# Fitting an antibody to a winged helix protein

A tyrosine on one helix of the target, a winged helix DNA-binding protein from Sphingomonas, meets four side chains of a single antibody loop. The antibody is an Fv with a heavy chain (HC) and a light chain (LC).

Target: MAAIAARAASATDGHSDHVATAYRLYRERRARLQSFSQSFSIFGEPGWDILLEIYLADTIGRAMCVGTACLAADVAQTTGLRWLAKLEKIGLVLRQDDPTDGRRGLVMLTSRGRAEMERYLARIADEED

Starting design: VH: EVQLVESGGGVVQPGRSLRLSCAASGFTFSKYLMHWVRQAPGKGPEWVAVIAFFDELTHSADSVKGRFTISRDNSFNTLYLQMNSLGPEDTAVYYCARNNVSRRSTSRTLKFGFWGQGTLVTVSS VL: QSVLTQPPSVSGAPGQRVTISCTGSSSNSGGLNAVHWYQQLPGRAPKLLIFDDDKRPSGVPDRFSGSKSGTSASLAITGLQTEDEAYYYCQSRSESLNAQVFGGGTKVTVL

Predicted starting complex, target first:
């Protein structure tokens, strides 16, 4: 999809806009996947990729389906679920609804997860600007 | 000085499609989340969809999910709503709205800081 | 089931105080998420009046104020004026609907 490179250029609003910084990180990681064959075998931050996707959805008021969040990591679903459980255990995300049905399992960022993400994003946005 | 001008409304038969546009000016369009909000005659507003300032991240109300697609073209400062499979329940004035006036907010209750004048969509048999 | 409930109408004489309630629950944690308020004059688009429970955008007179406690939010208009006759809507995020939601609106009539 050619739009990813064009969007990276438009994400340079660099004052304290945490969302633009999160999008630059997201596009940078996807550019890695597109540039290196078999990148899943040499790159891997499933917990970070899942957390970043959940953060981006949070910025538009959206809780994500558990399955969609796991797909962000580009790993087997069982691996994604294990990383999601780790994020939940350390208090960065929480799940809601009935995940055993699979129909409406949702995951959302906690207040702590939002605060920690925004602290990190503020720090690296200042470095870029 | 912020202006949002919707267009593309009209009368259509049930099952048909319609594409709405919203021309934005007076601000840096690409830096803002954008929304569609609709209001049926005699009723309160209903949020329809939101798009991040990059076009890949969207969210929509369950009532329109799968039928309506929000999109944007930052080169032309334009927001779009593609509406498919329209029914009588979709009859409303459709407003383009700009999110967040200018600030860091920790709340995920999105705020609709500026609204256009709206465009009327009537779905009638 | 987190519909925001507002009274259909309130009224007051010029100079008086009126209040508008907005009641609902965020289904997952038992409170009410941040609330925004909008004024809609006849034939016009809604206009943001109060955000984040109690904050005013520039240009909104200080006779408009907001508060929130528990599952209820309130908009107060003091010094009521004839131009305040309008519909007023509250808005919040519903966790159970995964959506932004508006109340049904309250018509303020100036007597």

Every structure and binding effect here is computed, not measured. Numbering runs sequentially along each chain. Antibody residues carry HC or LC, and unprefixed residues, such as that tyrosine, Tyr23, are the target's. Each step alters the reference, the best design so far.

## HC V50K/F54L

In CDR-H2, HC Val50 rests against Ile60 and HC Phe54 against Tyr23. What happens with lysine and leucine in their places?

The variant scores far below the reference and yields no reliable pose. A charge beside Ile60 or the loss of a ring beside Tyr23 could be responsible, but the two cannot be separated.

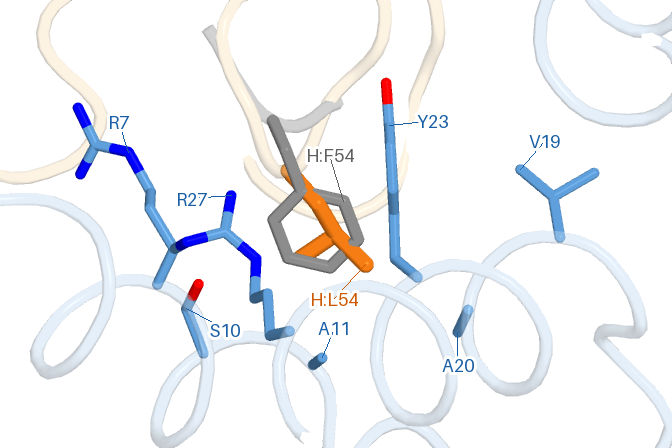
HC F54L, laid onto the earlier pose near Tyr23 and Arg27, with the old side chain gray, the new one orange and target residues blue. Throughout, dashed lines are the polar contacts of just the one model drawn; only those that persist from model to model count as bonds in the text.

## HC H59S

HC His59, also in CDR-H2, lies against Ile60 and Arg62. How does serine compare?

Predicted binding is reduced, and the complex cannot be modelled with confidence. Serine is probably too short to cover the same surface.

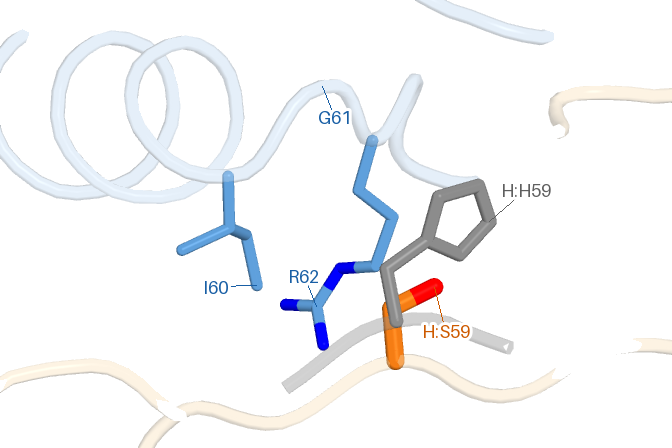
HC H59S beside Ile60, Gly61 and Arg62.

## HC R108H

HC Arg108 in CDR-H3 forms a salt bridge with Asp58 but sits near the like charge of Arg114. What does histidine do here?

The modelled interaction gets stronger, and this variant becomes the reference. In a shifted pose, HC His108 contacts Val19 and Thr59 and hydrogen-bonds to the Thr59 backbone. LC Arg93 gives up its bond to the Gly61 backbone and inherits both the salt bridge and the proximity to Arg114. A compact, largely neutral side chain may suit position 108 better.

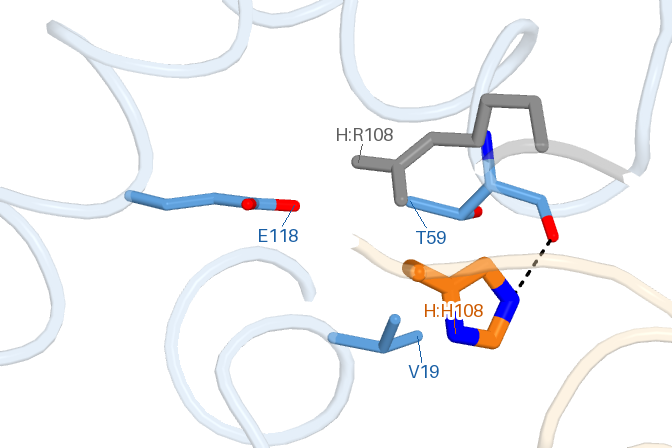
HC R108H near Val19, Thr59 and Glu118, with the old binder laid onto the new pose.

## HC K31L and LC S96N

HC Lys31 in CDR-H1 now only grazes Ser10, and LC Ser96 in CDR-L3 grazes Pro99. How do leucine and asparagine fare?

The pair is predicted to bind worse. HC Leu31 brushes His15, LC Asn96 still brushes Pro99, and HC His108 trades Thr59 for a hydrogen bond to Glu118. Neither new residue gains real packing, and either could be the cause.

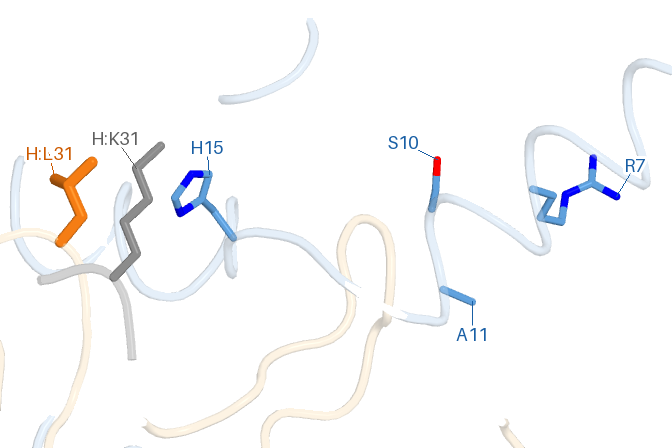
HC K31L near Arg7, Ser10, Ala11 and His15.

## LC S96A

What if LC Ser96, with its light touch on Pro99, becomes alanine and nothing else changes?

This is predicted to impair binding. Alanine just reaches Pro99 and Thr100, so the contacts offer no explanation. The serine hydroxyl may help shape its own loop.

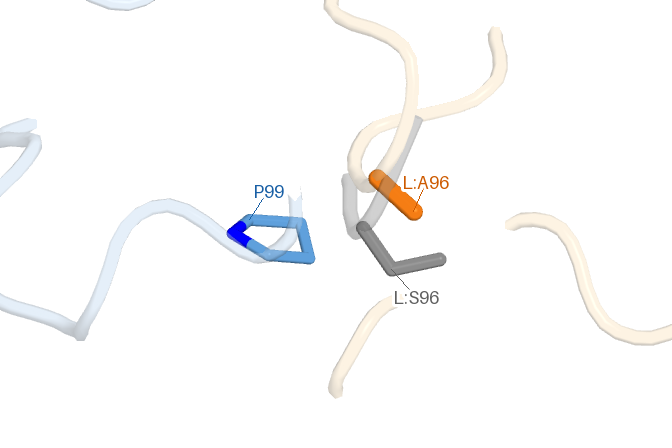
LC S96A beside Pro99.

## HC L57W and LC A34E

HC Leu57 in CDR-H2 sits against Tyr23, Leu56 and Ile60, while LC Ala34 in CDR-L1 has no lasting target contact. What follows from tryptophan and glutamate, respectively?

Predicted binding is improved, and both changes are carried forward. HC Trp57 keeps the leucine's partners and adds Tyr26, Glu53, Ala57 and Arg62. As the pose shifts, HC Glu56 hydrogen-bonds to Tyr26 and HC His108 leaves Thr59 for Arg114, while HC Leu33 loses its packing on Ile60. LC Glu34 makes no steady contact, so the broad indole spanning two helices is the likelier cause, though it is not tested alone.

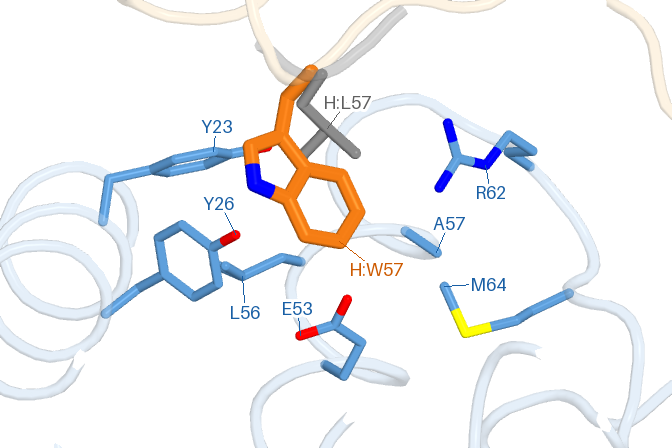
HC L57W among Tyr23, Tyr26, Glu53, Leu56, Ala57 and Arg62.

## HC F53T/F54K

HC Phe53 covers Val19, Ala20 and Tyr23, and HC Phe54 covers Tyr23 and Arg27. What is the effect of threonine and lysine?

The modelled interaction gets much weaker, with no dependable pose. Polar side chains probably cover this largely hydrophobic helix face poorly, and lysine would bring a positive charge toward Arg27.

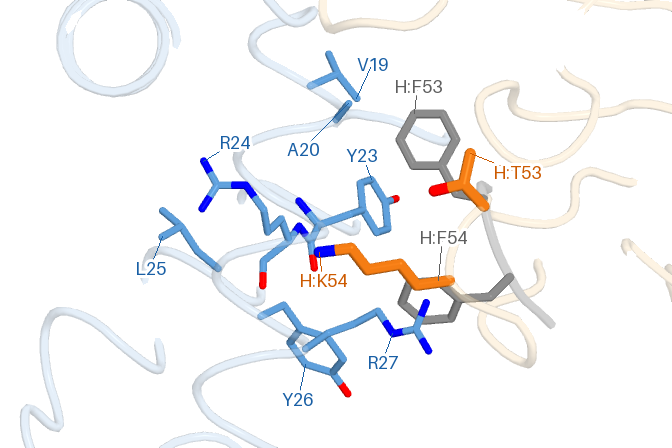
HC F53T/F54K, laid onto the earlier pose near Val19, Ala20, Tyr23 and Arg27.

## HC E56G/W57L

HC Glu56 hydrogen-bonds to Tyr26 and pairs with Arg30, while HC Trp57 spans the helices bearing Tyr23 and Ile60. How do glycine and leucine compare?

The variant scores below the reference. HC Gly56 has no stable partner, HC Leu57 holds only Leu56 and Ile60, and HC Phe54 loses Arg27. Lost polar bonds and lost packing may both contribute.

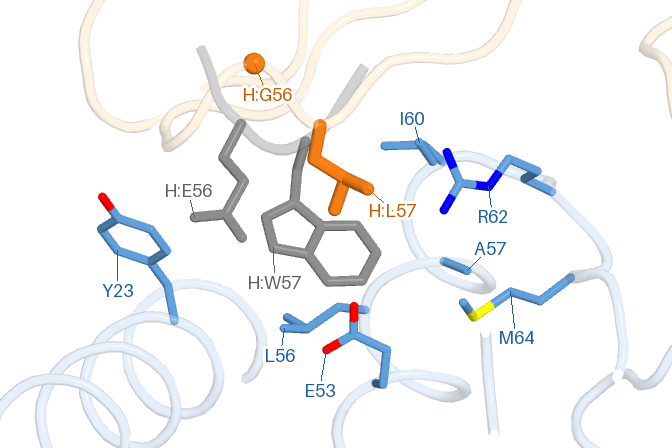
HC E56G/W57L near Tyr23, Glu53, Leu56, Ile60 and Arg62.

## HC W57L/T106V

Suppose HC Trp57 again becomes leucine at that two-helix patch, while HC Thr106, a CDR-H3 residue without steady target contact, becomes valine. What results?

Again the design is predicted to bind worse. HC Leu57 reaches only Leu56 and Ile60, HC Val106 skims Arg114, and HC Glu56 loses Tyr26 in the shifted pose. HC Leu33 regains Ile60 and HC Arg103 meets Ala11, evidently without compensating. Both variants that remove the tryptophan fall behind, which supports its importance.

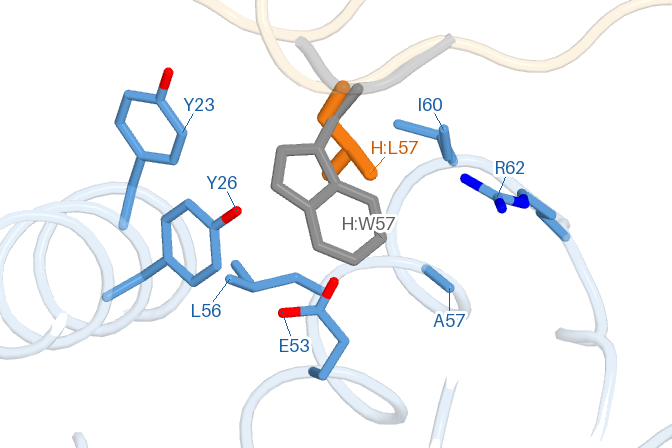
HC W57L near Tyr23, Tyr26, Leu56 and Ile60.

## LC D53N/N98D

LC Asp53 in CDR-L2 makes no steady target contact. LC Asn98 in CDR-L3 touches Ala63 and hydrogen-bonds to its backbone. What does exchanging acid and amide do?

The exchange is predicted to improve binding and enters the reference. LC Asn53 stays clear of the target, and LC Asp98 keeps the same Ala63 contacts. The pose shifts, letting HC His108 pack against Tyr55 and Thr59 and bond to Glu118. That repositioning may explain the gain, but neither change can be credited alone.

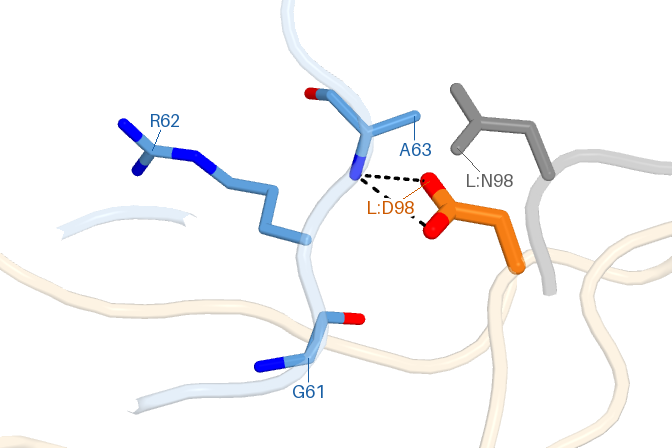
LC N98D beside Gly61, Arg62 and Ala63.

## HC R98S

HC Arg98, at the base of CDR-H3, makes only glancing contact with Ser10. What happens when it becomes serine?

Predicted binding is sharply reduced, and no trustworthy pose emerges. So faint a contact hardly accounts for this. Arginine here often braces CDR-H3 in antibodies, so the loop may lose its shape.

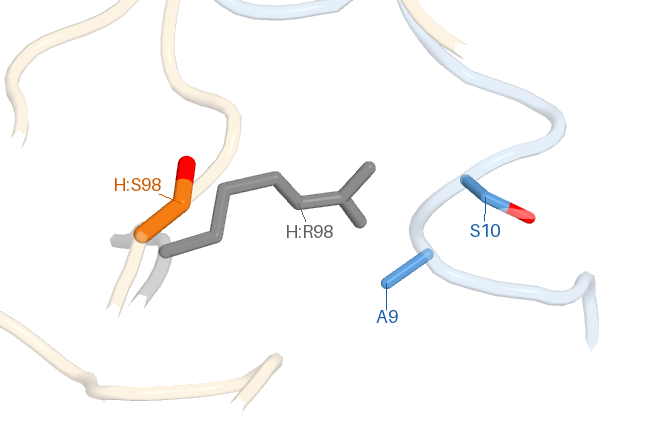
HC R98S, laid onto the earlier pose near Ala9 and Ser10.

## HC F54I/R104P

HC Phe54 now lies against Tyr23, Tyr26 and Arg27, while HC Arg104 in CDR-H3 has no regular target partner. How do isoleucine and proline perform?

The pair scores far below the reference. HC Ile54 keeps both tyrosines but loses Arg27, and HC Pro104 makes no steady contact. The pose shifts, and HC His108 loses Tyr55, Thr59 and Glu118. Proline may distort CDR-H3, or isoleucine may be a poor substitute for a flat ring.

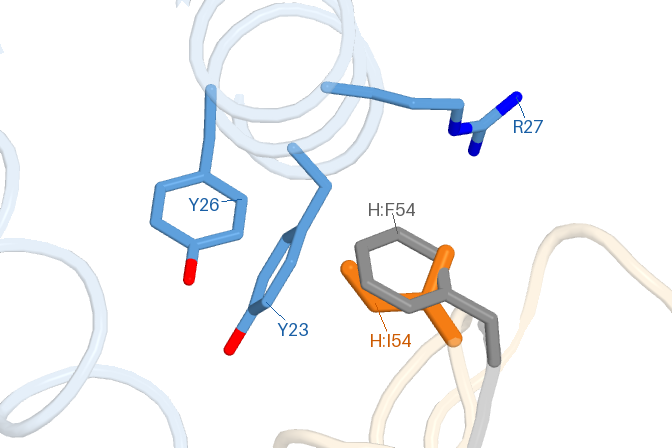
HC F54I beside Tyr23, Tyr26 and Arg27.

## LC E95D

LC Glu95 in CDR-L3 has no persistent contact with the target. What does the shorter aspartate do?

Predicted binding is essentially unchanged, and the reference stays. LC Asp95 also lacks a partner, although the pose shifts and LC Arg93 stops packing against Gly61. Keeping the charge at a position off the interface plausibly disturbs little.

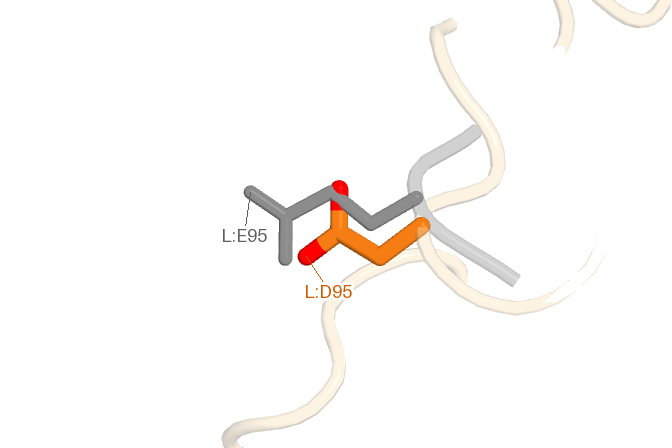
LC E95D, with no target residue close enough to be drawn.

## HC L33V

HC Leu33 in CDR-H1 only skirts Thr59 and Ile60. What is the effect of valine, one carbon smaller?

The design is predicted to bind much worse. HC Val33 has no steady target contact, and in the shifted pose HC Phe54 loses Tyr26 while HC His108 packs against Glu118. The direct loss is small, so leucine may matter by supporting neighbouring loops.

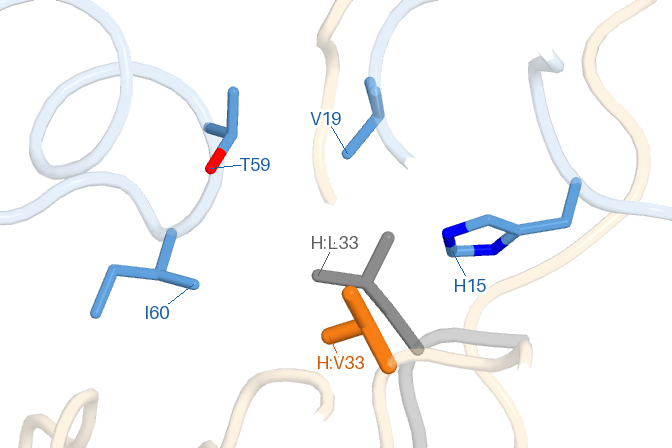
HC L33V near His15, Val19, Thr59 and Ile60.

## HC H108I

HC His108 contacts Tyr55, Asp58, Thr59 and Arg114, with hydrogen bonds to Asp58 and Glu118. How does nonpolar isoleucine compare?

It scores about level with the reference, which is retained. HC Ile108 packs against Tyr55 and Thr59 only, and LC Arg93 loses its bond to the Gly61 backbone. The histidine's hydrogen bonds thus seem replaceable, perhaps because moderate size and little charge matter more.

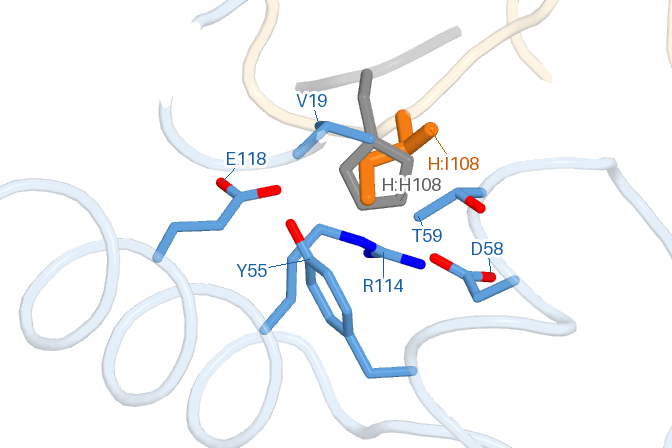
HC H108I among Tyr55, Asp58, Thr59, Arg114 and Glu118.

## HC L33V and LC D98N

HC Leu33 lightly touches Thr59 and Ile60, and LC Asp98 bonds to the Ala63 backbone. What do valine and asparagine do together?

The modelled interaction gets weaker. Both new residues keep those contacts, but the pose shifts: HC Phe54 loses Tyr26, and HC His108 loses Tyr55 and its bond to Asp58, while HC Arg103 gains a salt bridge with Asp17. The drop is smaller than with HC L33V alone, so it gives no evidence that LC position 98 needs a charge.

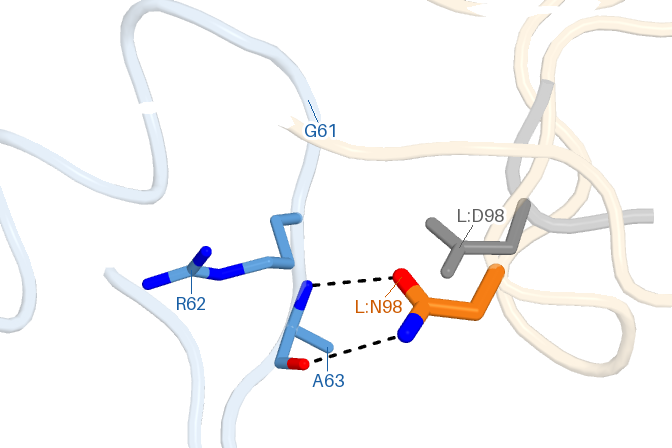
LC D98N beside Gly61, Arg62 and Ala63.

## What this target wants

The best design carries HC L57W/R108H and LC A34E/D53N/N98D. It scores far above the start, with moderate confidence in its predicted interface.

Final design: VH: EVQLVESGGGVVQPGRSLRLSCAASGFTFSKYLMHWVRQAPGKGPEWVAVIAFFDEWTHSADSVKGRFTISRDNSFNTLYLQMNSLGPEDTAVYYCARNNVSRRSTSHTLKFGFWGQGTLVTVSS VL: QSVLTQPPSVSGAPGQRVTISCTGSSSNSGGLNEVHWYQQLPGRAPKLLIFDNDKRPSGVPDRFSGSKSGTSASLAITGLQTEDEAYYYCQSRSESLDAQVFGGGTKVTVL

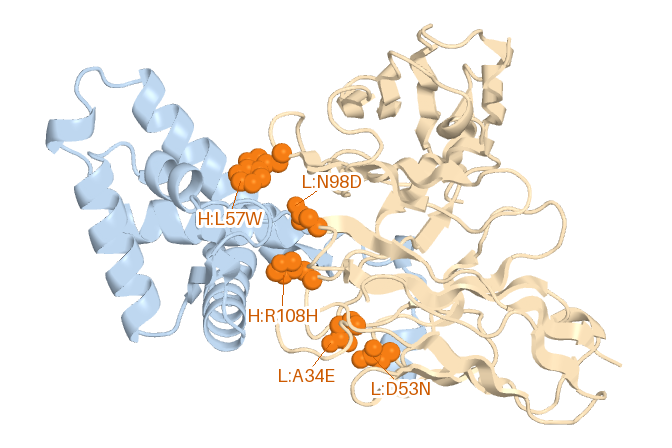
The final complex, with the target pale blue, the binder pale orange and side chains that differ from the start as orange spheres.

The predictions favor an aromatic CDR-H2 around Tyr23: HC Phe53 toward Val19 and Ala20, HC Phe54 toward Tyr26 and Arg27, and HC Trp57 reaching across to Leu56 and Ile60. Every variant that removes one of these rings scores lower, though each includes a second change. Beside them, acidic HC Glu56 complements Tyr26 and Arg30, and histidine is preferred to serine at HC position 59, against Arg62.

At HC position 108, near Tyr55 and Thr59, the predictions favor a medium-sized, largely neutral side chain, histidine or isoleucine, over arginine. At LC position 98, both aspartate and asparagine supply a hydrogen bond to the Ala63 backbone.

They argue against shrinking HC Leu33 or HC Arg98 and against replacing LC Ser96, although all three hardly touch the target. A residue with few contacts may still hold the contacting loops in place.